Designing a minibinder against a CdiI immunity protein

The starting design is a 76-residue minibinder that lays two helices across the strands of its target, a CdiI immunity protein domain-containing protein from Comamonadaceae. All structures and binding outcomes here come from a computer model, and none has been measured.

Target sequence: MQLHYLDFDYSEDDAGNGVFDAMAAAWPEQLAALHAEVATVLGWAHAQFGEPGPIDEEADWDVDLGSLVETSERQTLAFDPVAQRLTAVPGAPGQPRHTVSVSISGRPAFCAALRERFGLDGP

Starting design: SKVSVHLYMRDVFRYFADLYSEYGLFPLVQQAMDIYAKYVKKIANATSDEEIMEVLEEFLEEMEELYEEFLEEISQ

Predicted starting complex, target first:
Amino acid sequence: MQLHYLDFDYSEDDAGNGVFDAMAAAWPEQLAALHAEVATVLGWAHAQFGEPGPIDEEADWDVDLGSLVETSERQTLAFDPVAQRLTAVPGAPGQPRHTVSVSISGRPAFCAALRERFGLDGP
Amino acid sequence: SKVSVHLYMRDVFRYFADLYSEYGLFPLVQQAMDIYAKYVKKIANATSDEEIMEVLEEFLEEMEELYEEFLEEISQ
């Protein structure tokens, strides 16, 4: 199974614990597909390994999610030489840009399963 | 360990990104995300304890510089 938006970087220790990290940006027309991809990964993790939690306790995996939406607005400035003033006219708002951050940590069996399930073993 | 350092960097990143978000300083949130993404790639490629600690130190320096920018912003 191949991911289209999430491009995970992976760190592993000598015990085989690991952390997968991705940040993905999307314009509005891509946002639903990005969210669905994240939900696919997390839905799989829940189904196979149960509830997330600290991996140094009873859980096999954990997750940290974040999101940011940026909006912008262009202004046009004009100079009135008679009044000696600038005027600013707001333009239409720009399209929002979404960024999603996903950090998934896991014990060895989880990390191996995630890499196999989504083809994260490199090129 | 590499994982412990990675998770520490993630926790530092999350703390400051949330802080900047509370103040509505979204350009700083984006900068924090950019810094974290850069150092996640560096930690993933580190092969020695010396490299791992160097990555951590550089990450913390950039995050501190960003935090100083935040402090100046809220003092105005």
């Amino acid at each position: 199974m191949q991911l289209h938006y999430l491009d995970f970087d992976y760190s592993e220790d000598d015990a085989g614990n690991g952390v997968f990290d991705a940040m993905a940006a999307a314009w509005p027309e891509q946002l639903a597909a990005l969210h669905a991809e994240v939900a696919t990964v997390l839905g799989w993790a829940h189904a196979q390994f149960g509830e997330p939690g600290p991996i140094d306790e009873e859980a096999d995996w954990d997750v940290d999610l974040g999101s940011l939406v940026e909006t912008s607005e262009r202004q046009t400035l004009a100079f009135d030489p008679v009044a000696q003033r600038l005027t600013a006219v707001p333009g239409a708002p720009g399209q929002p840009r979404h960024t999603v951050s996903v950090s998934i940590s896991g014990r060895p069996a989880f990390c191996a399963a995630l890499r196999e399930r989504f083809g994260l073993d490199g090129p | 360990s590499k994982v412990s350092v990675h998770l520490y960097m993630r926790d530092v990143f999350r703390y400051f990104a949330d802080l900047y978000s509370e103040y509505g300083l979204f350009p700083l949130v984006q900068q924090a995300m950019d810094i974290y993404a850069k150092y996640v790639k560096k930690i993933a490629n580190a092969t020695s304890d010396e490299e791992i600690m160097e990555v951590l130190e550089e990450f913390l320096e950039e995050m501190e510089e960003l935090y100083e920018e935040f402090l100046e912003e809220i003092s105005q």

On binder helix 1, Lys2, Val3, His6 and Leu7 cover the area around target Ser11 and Val19, Phe13 rests on target Met23, and Arg14 forms a salt bridge with target Asp64. On helix 2, Phe26, Val29 and Met33 gather around target Leu68, Tyr36 hydrogen-bonds to target Asp21, and Lys41 pairs with target Asp9. Each design edits the parent sequence, meaning the best binder so far.

What does K41Q do on helix 2?

Prediction: The design comes out about level with the parent sequence, and the edit is not kept. Binder Lys41 makes a salt bridge with target Asp9, whereas glutamine makes a neutral hydrogen bond to it. A positive charge appears dispensable here.

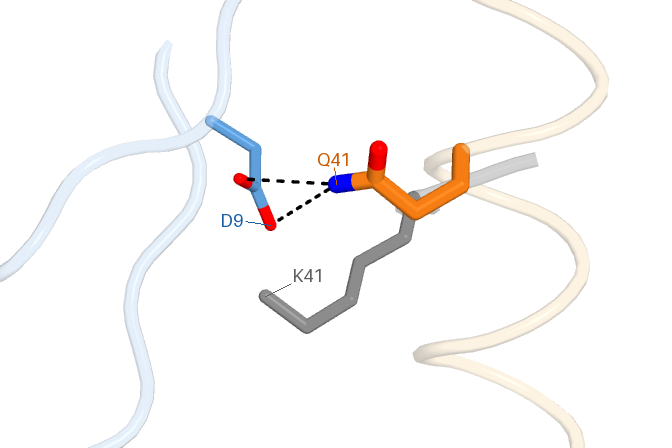
K41Q is shown beside target Asp9, with the old side chain in gray, the new one in orange and the target residue in blue. Each close-up shows one of several predicted models, with close polar atoms joined by dashes; only those that persist from model to model count as bonds in the text.

How does the binder fare with K2L on helix 1 and Y36F on helix 2?

Prediction: It is predicted to bind worse, so both edits are dropped. Binder Leu2 lies against target Ser11, as the lysine does. Binder Phe36 still touches target Asp21 but lacks the hydroxyl that hydrogen-bonds to it, and it loses contact with target Met23. The missing bond is a plausible cost, though either edit could be responsible.

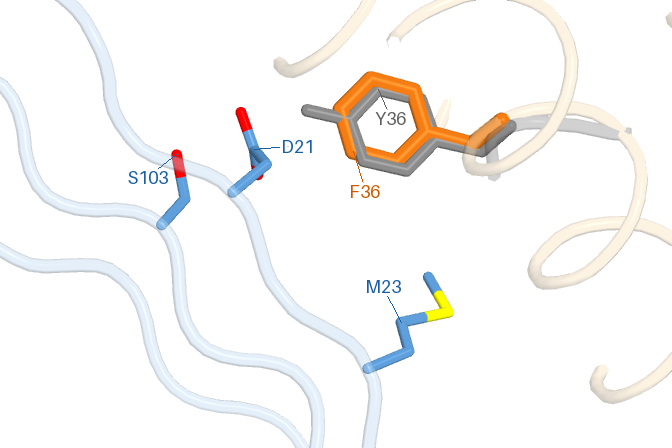
Y36F is shown with target Asp21, Met23 and Ser103.

What follows from Q30P on helix 2?

Prediction: The calculation disfavors it, and the glutamine stays. Binder Gln30 only grazes target Glu70, while proline sits against both Leu68 and Glu70 of the target. The added contact does not explain the result. Proline lacks the backbone amide hydrogen that a helix uses, so strain in helix 2 is a likely cause.

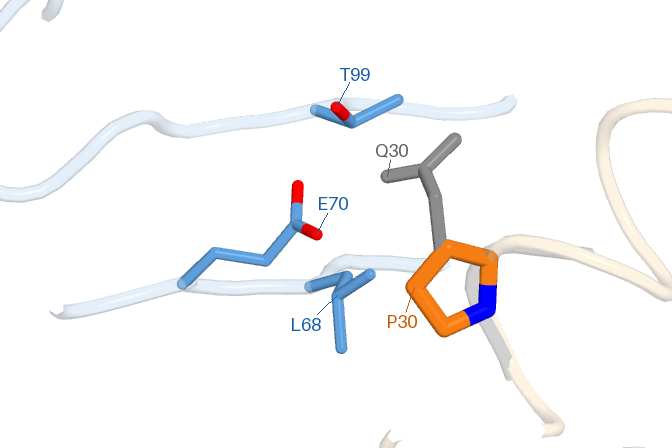
Q30P is shown with target Leu68, Glu70 and Thr99.

What is the effect of F13L on helix 1?

Prediction: This design is a poorer predicted binder and is set aside. The ring of binder Phe13 reaches target Met23, but the smaller leucine finds no lasting contact. Binder His6 also loses its hydrogen bonds to target Ser11 and Asp21, and binder Tyr36 leaves Met23, although binder Gln30 gains contact with target Leu68 and Glu70. The ring may help seat the surrounding interface.

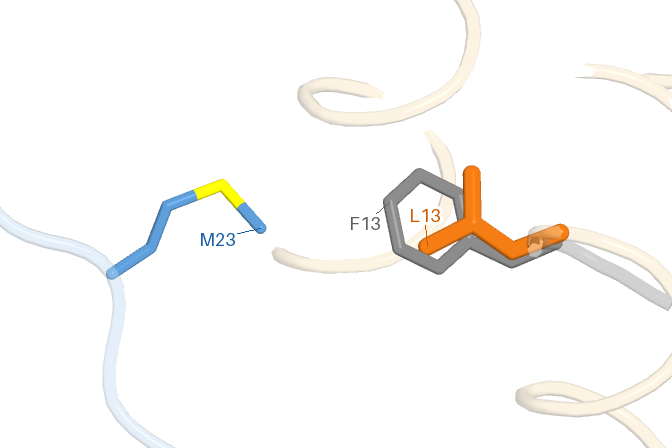
F13L is shown beside target Met23.

How does K2H, at the start of helix 1, compare?

Prediction: It comes out behind, and the lysine remains. Binder Lys2 leans on target Ser11, whereas histidine only brushes Ser11 and neighboring Glu12. Contact between binder Tyr36 and target Met23 also lapses. A long, positive side chain may suit this acidic stretch better than a short, mostly neutral ring.

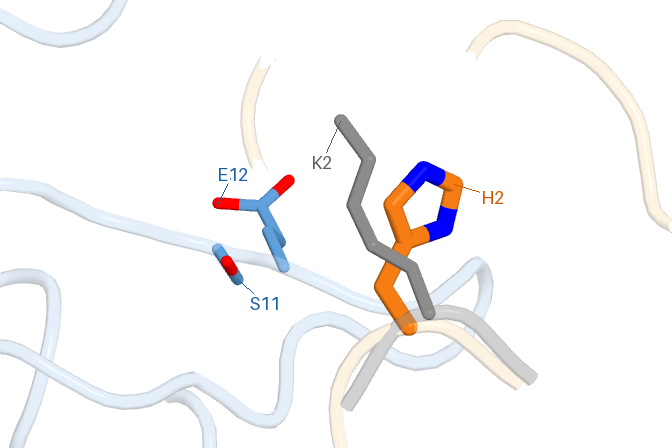
K2H is shown with target Ser11 and Glu12.

What happens with A44S on helix 2?

Prediction: The design is predicted to bind better and becomes the parent sequence. Binder Ala44 is just within reach of target Tyr10 and Ser11, and serine adds an equally faint touch on target Asp9. Elsewhere, binder Arg14 settles against target Asp64 and binder Gln30 against target Leu68, while binder Tyr36 leaves target Met23. A small hydroxyl may suit this polar edge, but the local contacts offer no clear explanation.

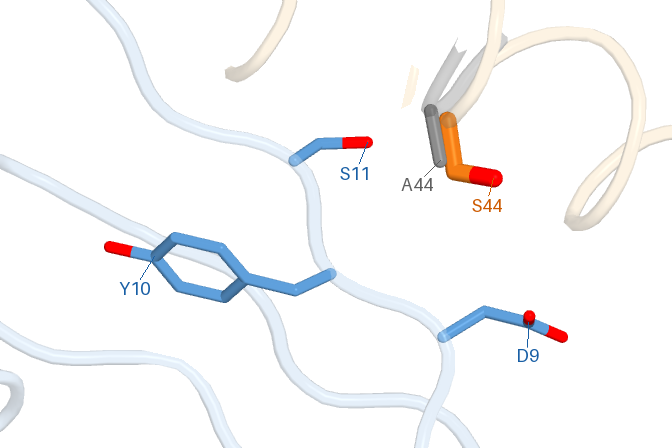
A44S is shown with target Asp9, Tyr10 and Ser11.

What if V3Y on helix 1 is combined with S44R on helix 2?

Prediction: By the model, this design is less likely to bind, and neither edit is kept. Binder Val3 touches target Glu12, Asp13 and Gly18, and tyrosine extends that patch to Asn17 and Val19. Unlike the serine, binder Arg44 presses on target Asp9 and Tyr10, forming a salt bridge with Asp9 and a hydrogen bond to the backbone of target Phe8. However, binder Lys2 leaves target Ser11, and binder Arg10 trades its packing against target Asp64 and Ser103 for a hydrogen bond to Ser103. The bulkier pair may disturb how helix 1 sits.

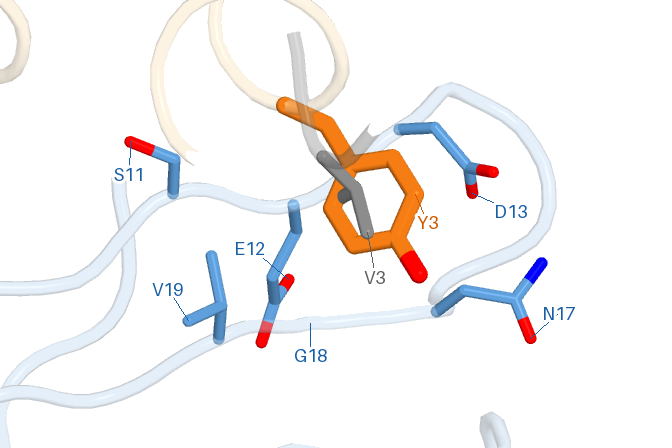
V3Y is shown with target Ser11, Glu12, Asp13, Asn17, Gly18 and Val19.

Where does K41I leave the design?

Prediction: It falls behind the parent sequence, which keeps its lysine. The salt bridge to target Asp9 gives way to a glancing contact. Binder Arg14 fits less closely against target Asp64, though binder Val3 and Tyr36 regain target Val19 and Met23, respectively. Since neutral glutamine is tolerated, charge alone is an unlikely explanation. Isoleucine branches next to the backbone and may fit this helical site less well than a flexible chain.

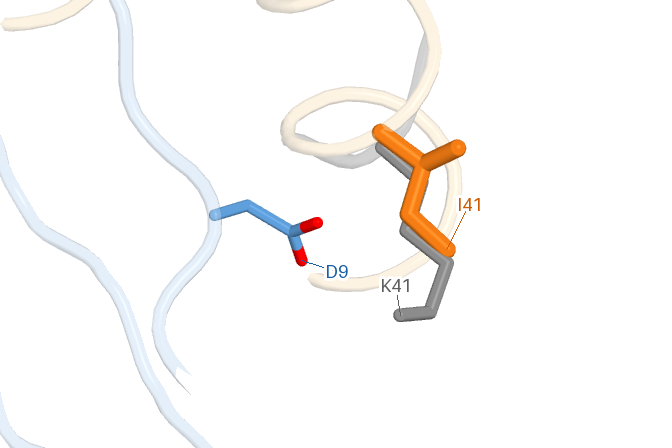
K41I is shown beside target Asp9.

What comes of S1N at the binder's amino terminus together with Q30R on helix 2?

Prediction: The design is a far better predicted binder, and both edits enter the parent sequence. Binder Asn1, like the serine, only skims target Asp13. Binder Arg30 keeps the glutamine's contacts with target Leu68 and Glu70, and adds a salt bridge to Glu70 and a hydrogen bond to target Thr99, despite the positive charge of target Arg97 nearby. Binder His6 also closes on target Asp21, while binder Arg14 loses its hydrogen bond to target Ser101. The arginine's new bonds suggest an explanation, but the gain belongs to the pair, since neither edit is tested alone.

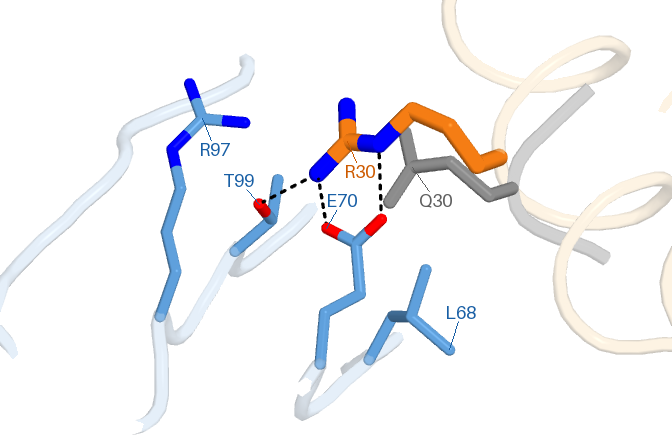
Q30R is shown with target Leu68, Glu70, Arg97 and Thr99.

How does the model respond to K41M?

Prediction: It expects about the same binding, so the parent sequence stands. Binder Met41 hardly reaches target Asp9, and the lysine's salt bridge is gone. Alongside the glutamine and isoleucine results, this suggests that a flexible chain without a branch near the backbone matters more than the ion pair.

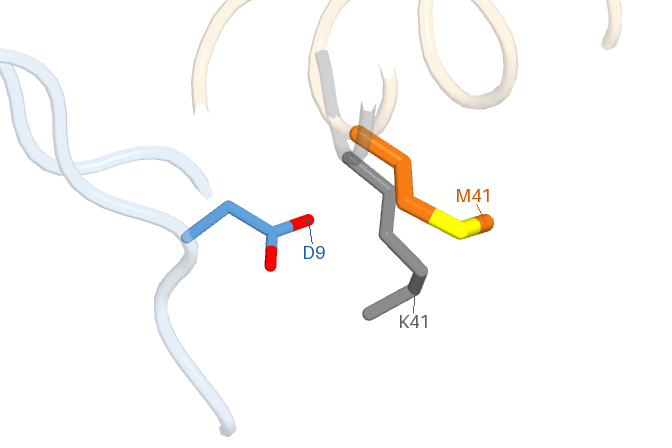
K41M is shown beside target Asp9.

What do F13P and R30Q do together, one on each helix?

Prediction: The calculation strongly disfavors them, and both are discarded. Binder Pro13 loses the phenylalanine's contact with target Met23 and may distort helix 1. Binder Gln30 gives up the arginine's bonds to target Glu70 and Thr99. Binder Phe26 and Met33 lift off target Leu68, and Met33 also leaves Met23, which binder Tyr36 and Ala37 now touch. The cost probably reflects losses on both helices and cannot be divided between the edits.

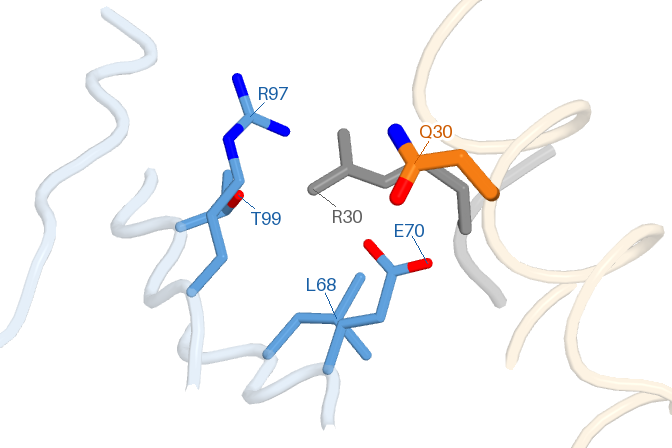
R30Q is shown with target Leu68, Glu70, Arg97 and Thr99.

What about F26Y on helix 2?

Prediction: The design is neither favored nor disfavored, and phenylalanine is retained. Either ring lies against target Leu68, so the added hydroxyl seems to contribute little.

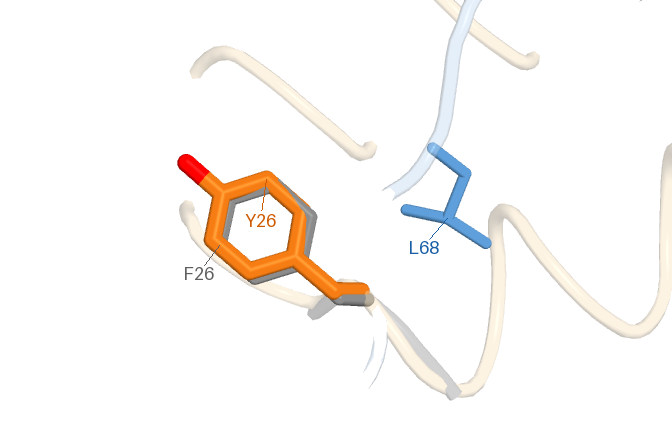
F26Y is shown beside target Leu68.

How does a design carrying K2D and R30H fare?

Prediction: It is predicted to bind much worse and is not carried forward. Binder Asp2 loosens the lysine's contact with target Ser11 and brings a negative charge near target Glu12. Binder His30 still touches target Leu68 and hydrogen-bonds to target Glu70, but lacks the arginine's salt bridge and its bond to target Thr99. Both edits make the binder less positive against an acidic surface, which may explain their joint cost.

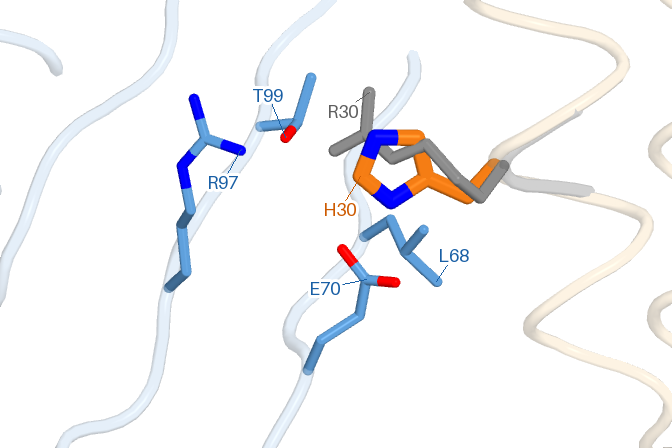
R30H is shown with target Leu68, Glu70, Arg97 and Thr99.

What results from pairing F13L with Y36Q?

Prediction: The design comes out far behind, and both aromatic residues stay. Binder Leu13 again fails to hold target Met23. Binder Gln36 loses the tyrosine's hydrogen bond and close fit to target Asp21. Binder Ala37 moves onto Met23, but binder Phe26 leaves target Leu68. F13L is already disfavored alone in an earlier parent sequence, and removing both rings probably leaves the middle of the interface underfilled.

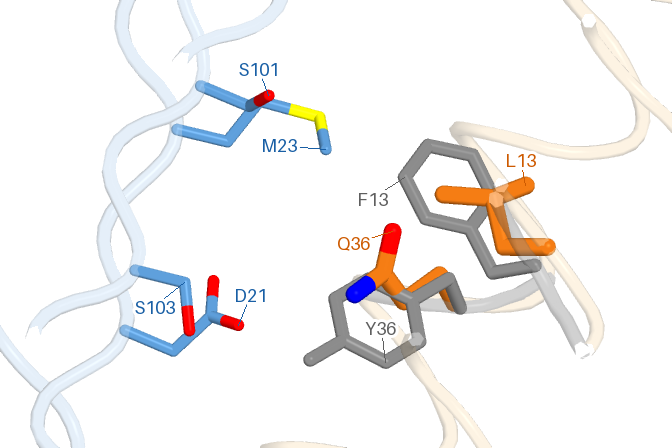
Y36Q and F13L are shown with target Asp21, Met23, Ser101 and Ser103.

What does A37S do on helix 2?

Prediction: Modelled binding is essentially unchanged, and the edit is not adopted. Alanine and serine both make only marginal contact with target Met23, so either small side chain appears to fit.

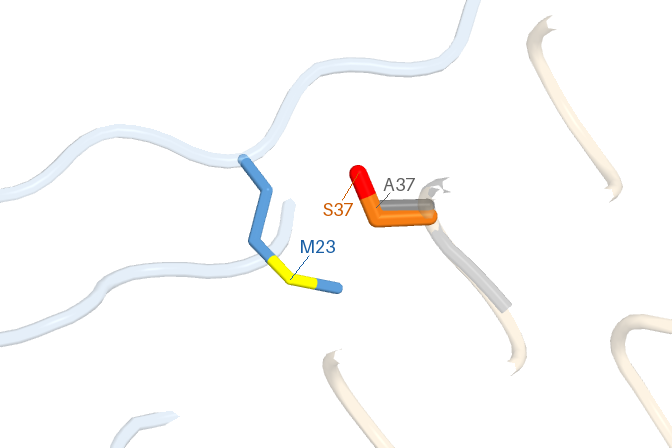
A37S is shown beside target Met23.

How do V3M on helix 1 and M33V on helix 2 affect the design?

Prediction: They make it a much poorer predicted binder, and the parent sequence is retained. Binder Met3 keeps the valine's contacts with target Glu12 and Asp13, spreads over target Asn17, Gly18 and Val19, and makes a backbone-to-backbone hydrogen bond with Glu12. Binder Met33 spans target Met23, Leu68 and Thr99, but valine reaches only Met23, and binder Phe26 also loses Leu68. Losses at this hydrophobic patch may outweigh gains at the edge, though the edits are not tested separately.

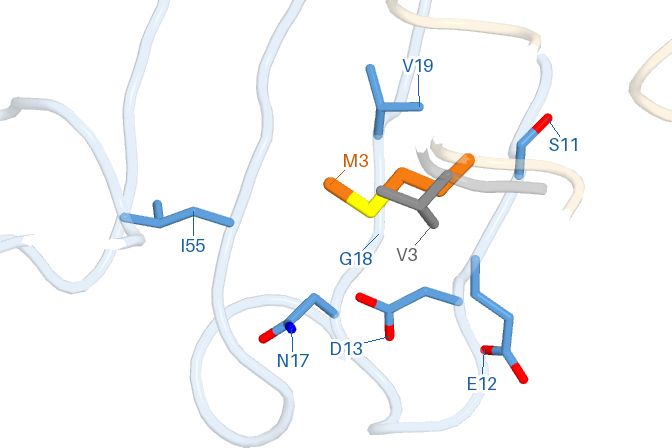
V3M is shown with target residues including Glu12, Asp13, Asn17, Gly18 and Val19.

The best design overall carries S1N, Q30R and A44S. It is predicted to bind far better than the starting design, and the model is confident in its interface.

Final design: NKVSVHLYMRDVFRYFADLYSEYGLFPLVRQAMDIYAKYVKKISNATSDEEIMEVLEEFLEEMEELYEEFLEEISQ

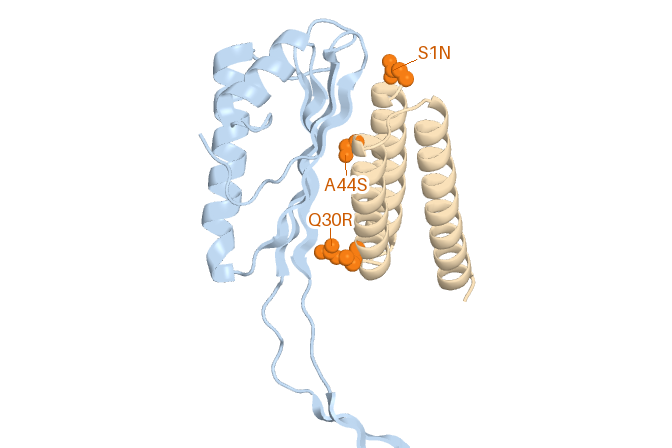
The whole final complex is shown with the target in pale blue, the binder in pale orange and the side chains changed by S1N, Q30R and A44S as orange spheres.

What does this target want from a binder?

The predictions favor large hydrophobic side chains over target Met23 and Leu68, with polar partners for the acidic residues around them. On the binder, that means phenylalanine at position 13 and either phenylalanine or tyrosine at 26. Paired edits also point, less directly, to a long methionine at 33, a tyrosine at 36 that hydrogen-bonds to target Asp21, and an arginine at 30 that reaches target Glu70 and Thr99. Binder His6 and Arg14 supply further polar bonds in the model, though neither is edited.

At the binder's edges, the calculation favors lysine at 2 and serine at 44, and accepts alanine or serine at 37 and lysine, glutamine or methionine at 41. It disfavors isoleucine at 41, proline within the binding helices, and designs that shrink the central side chains or remove the positive charges at 2 and 30. Designs with a bulkier residue at 3 gain contacts yet come out behind, each alongside a second edit, so the predictions favor preserving the central fit over adding contact at the rim.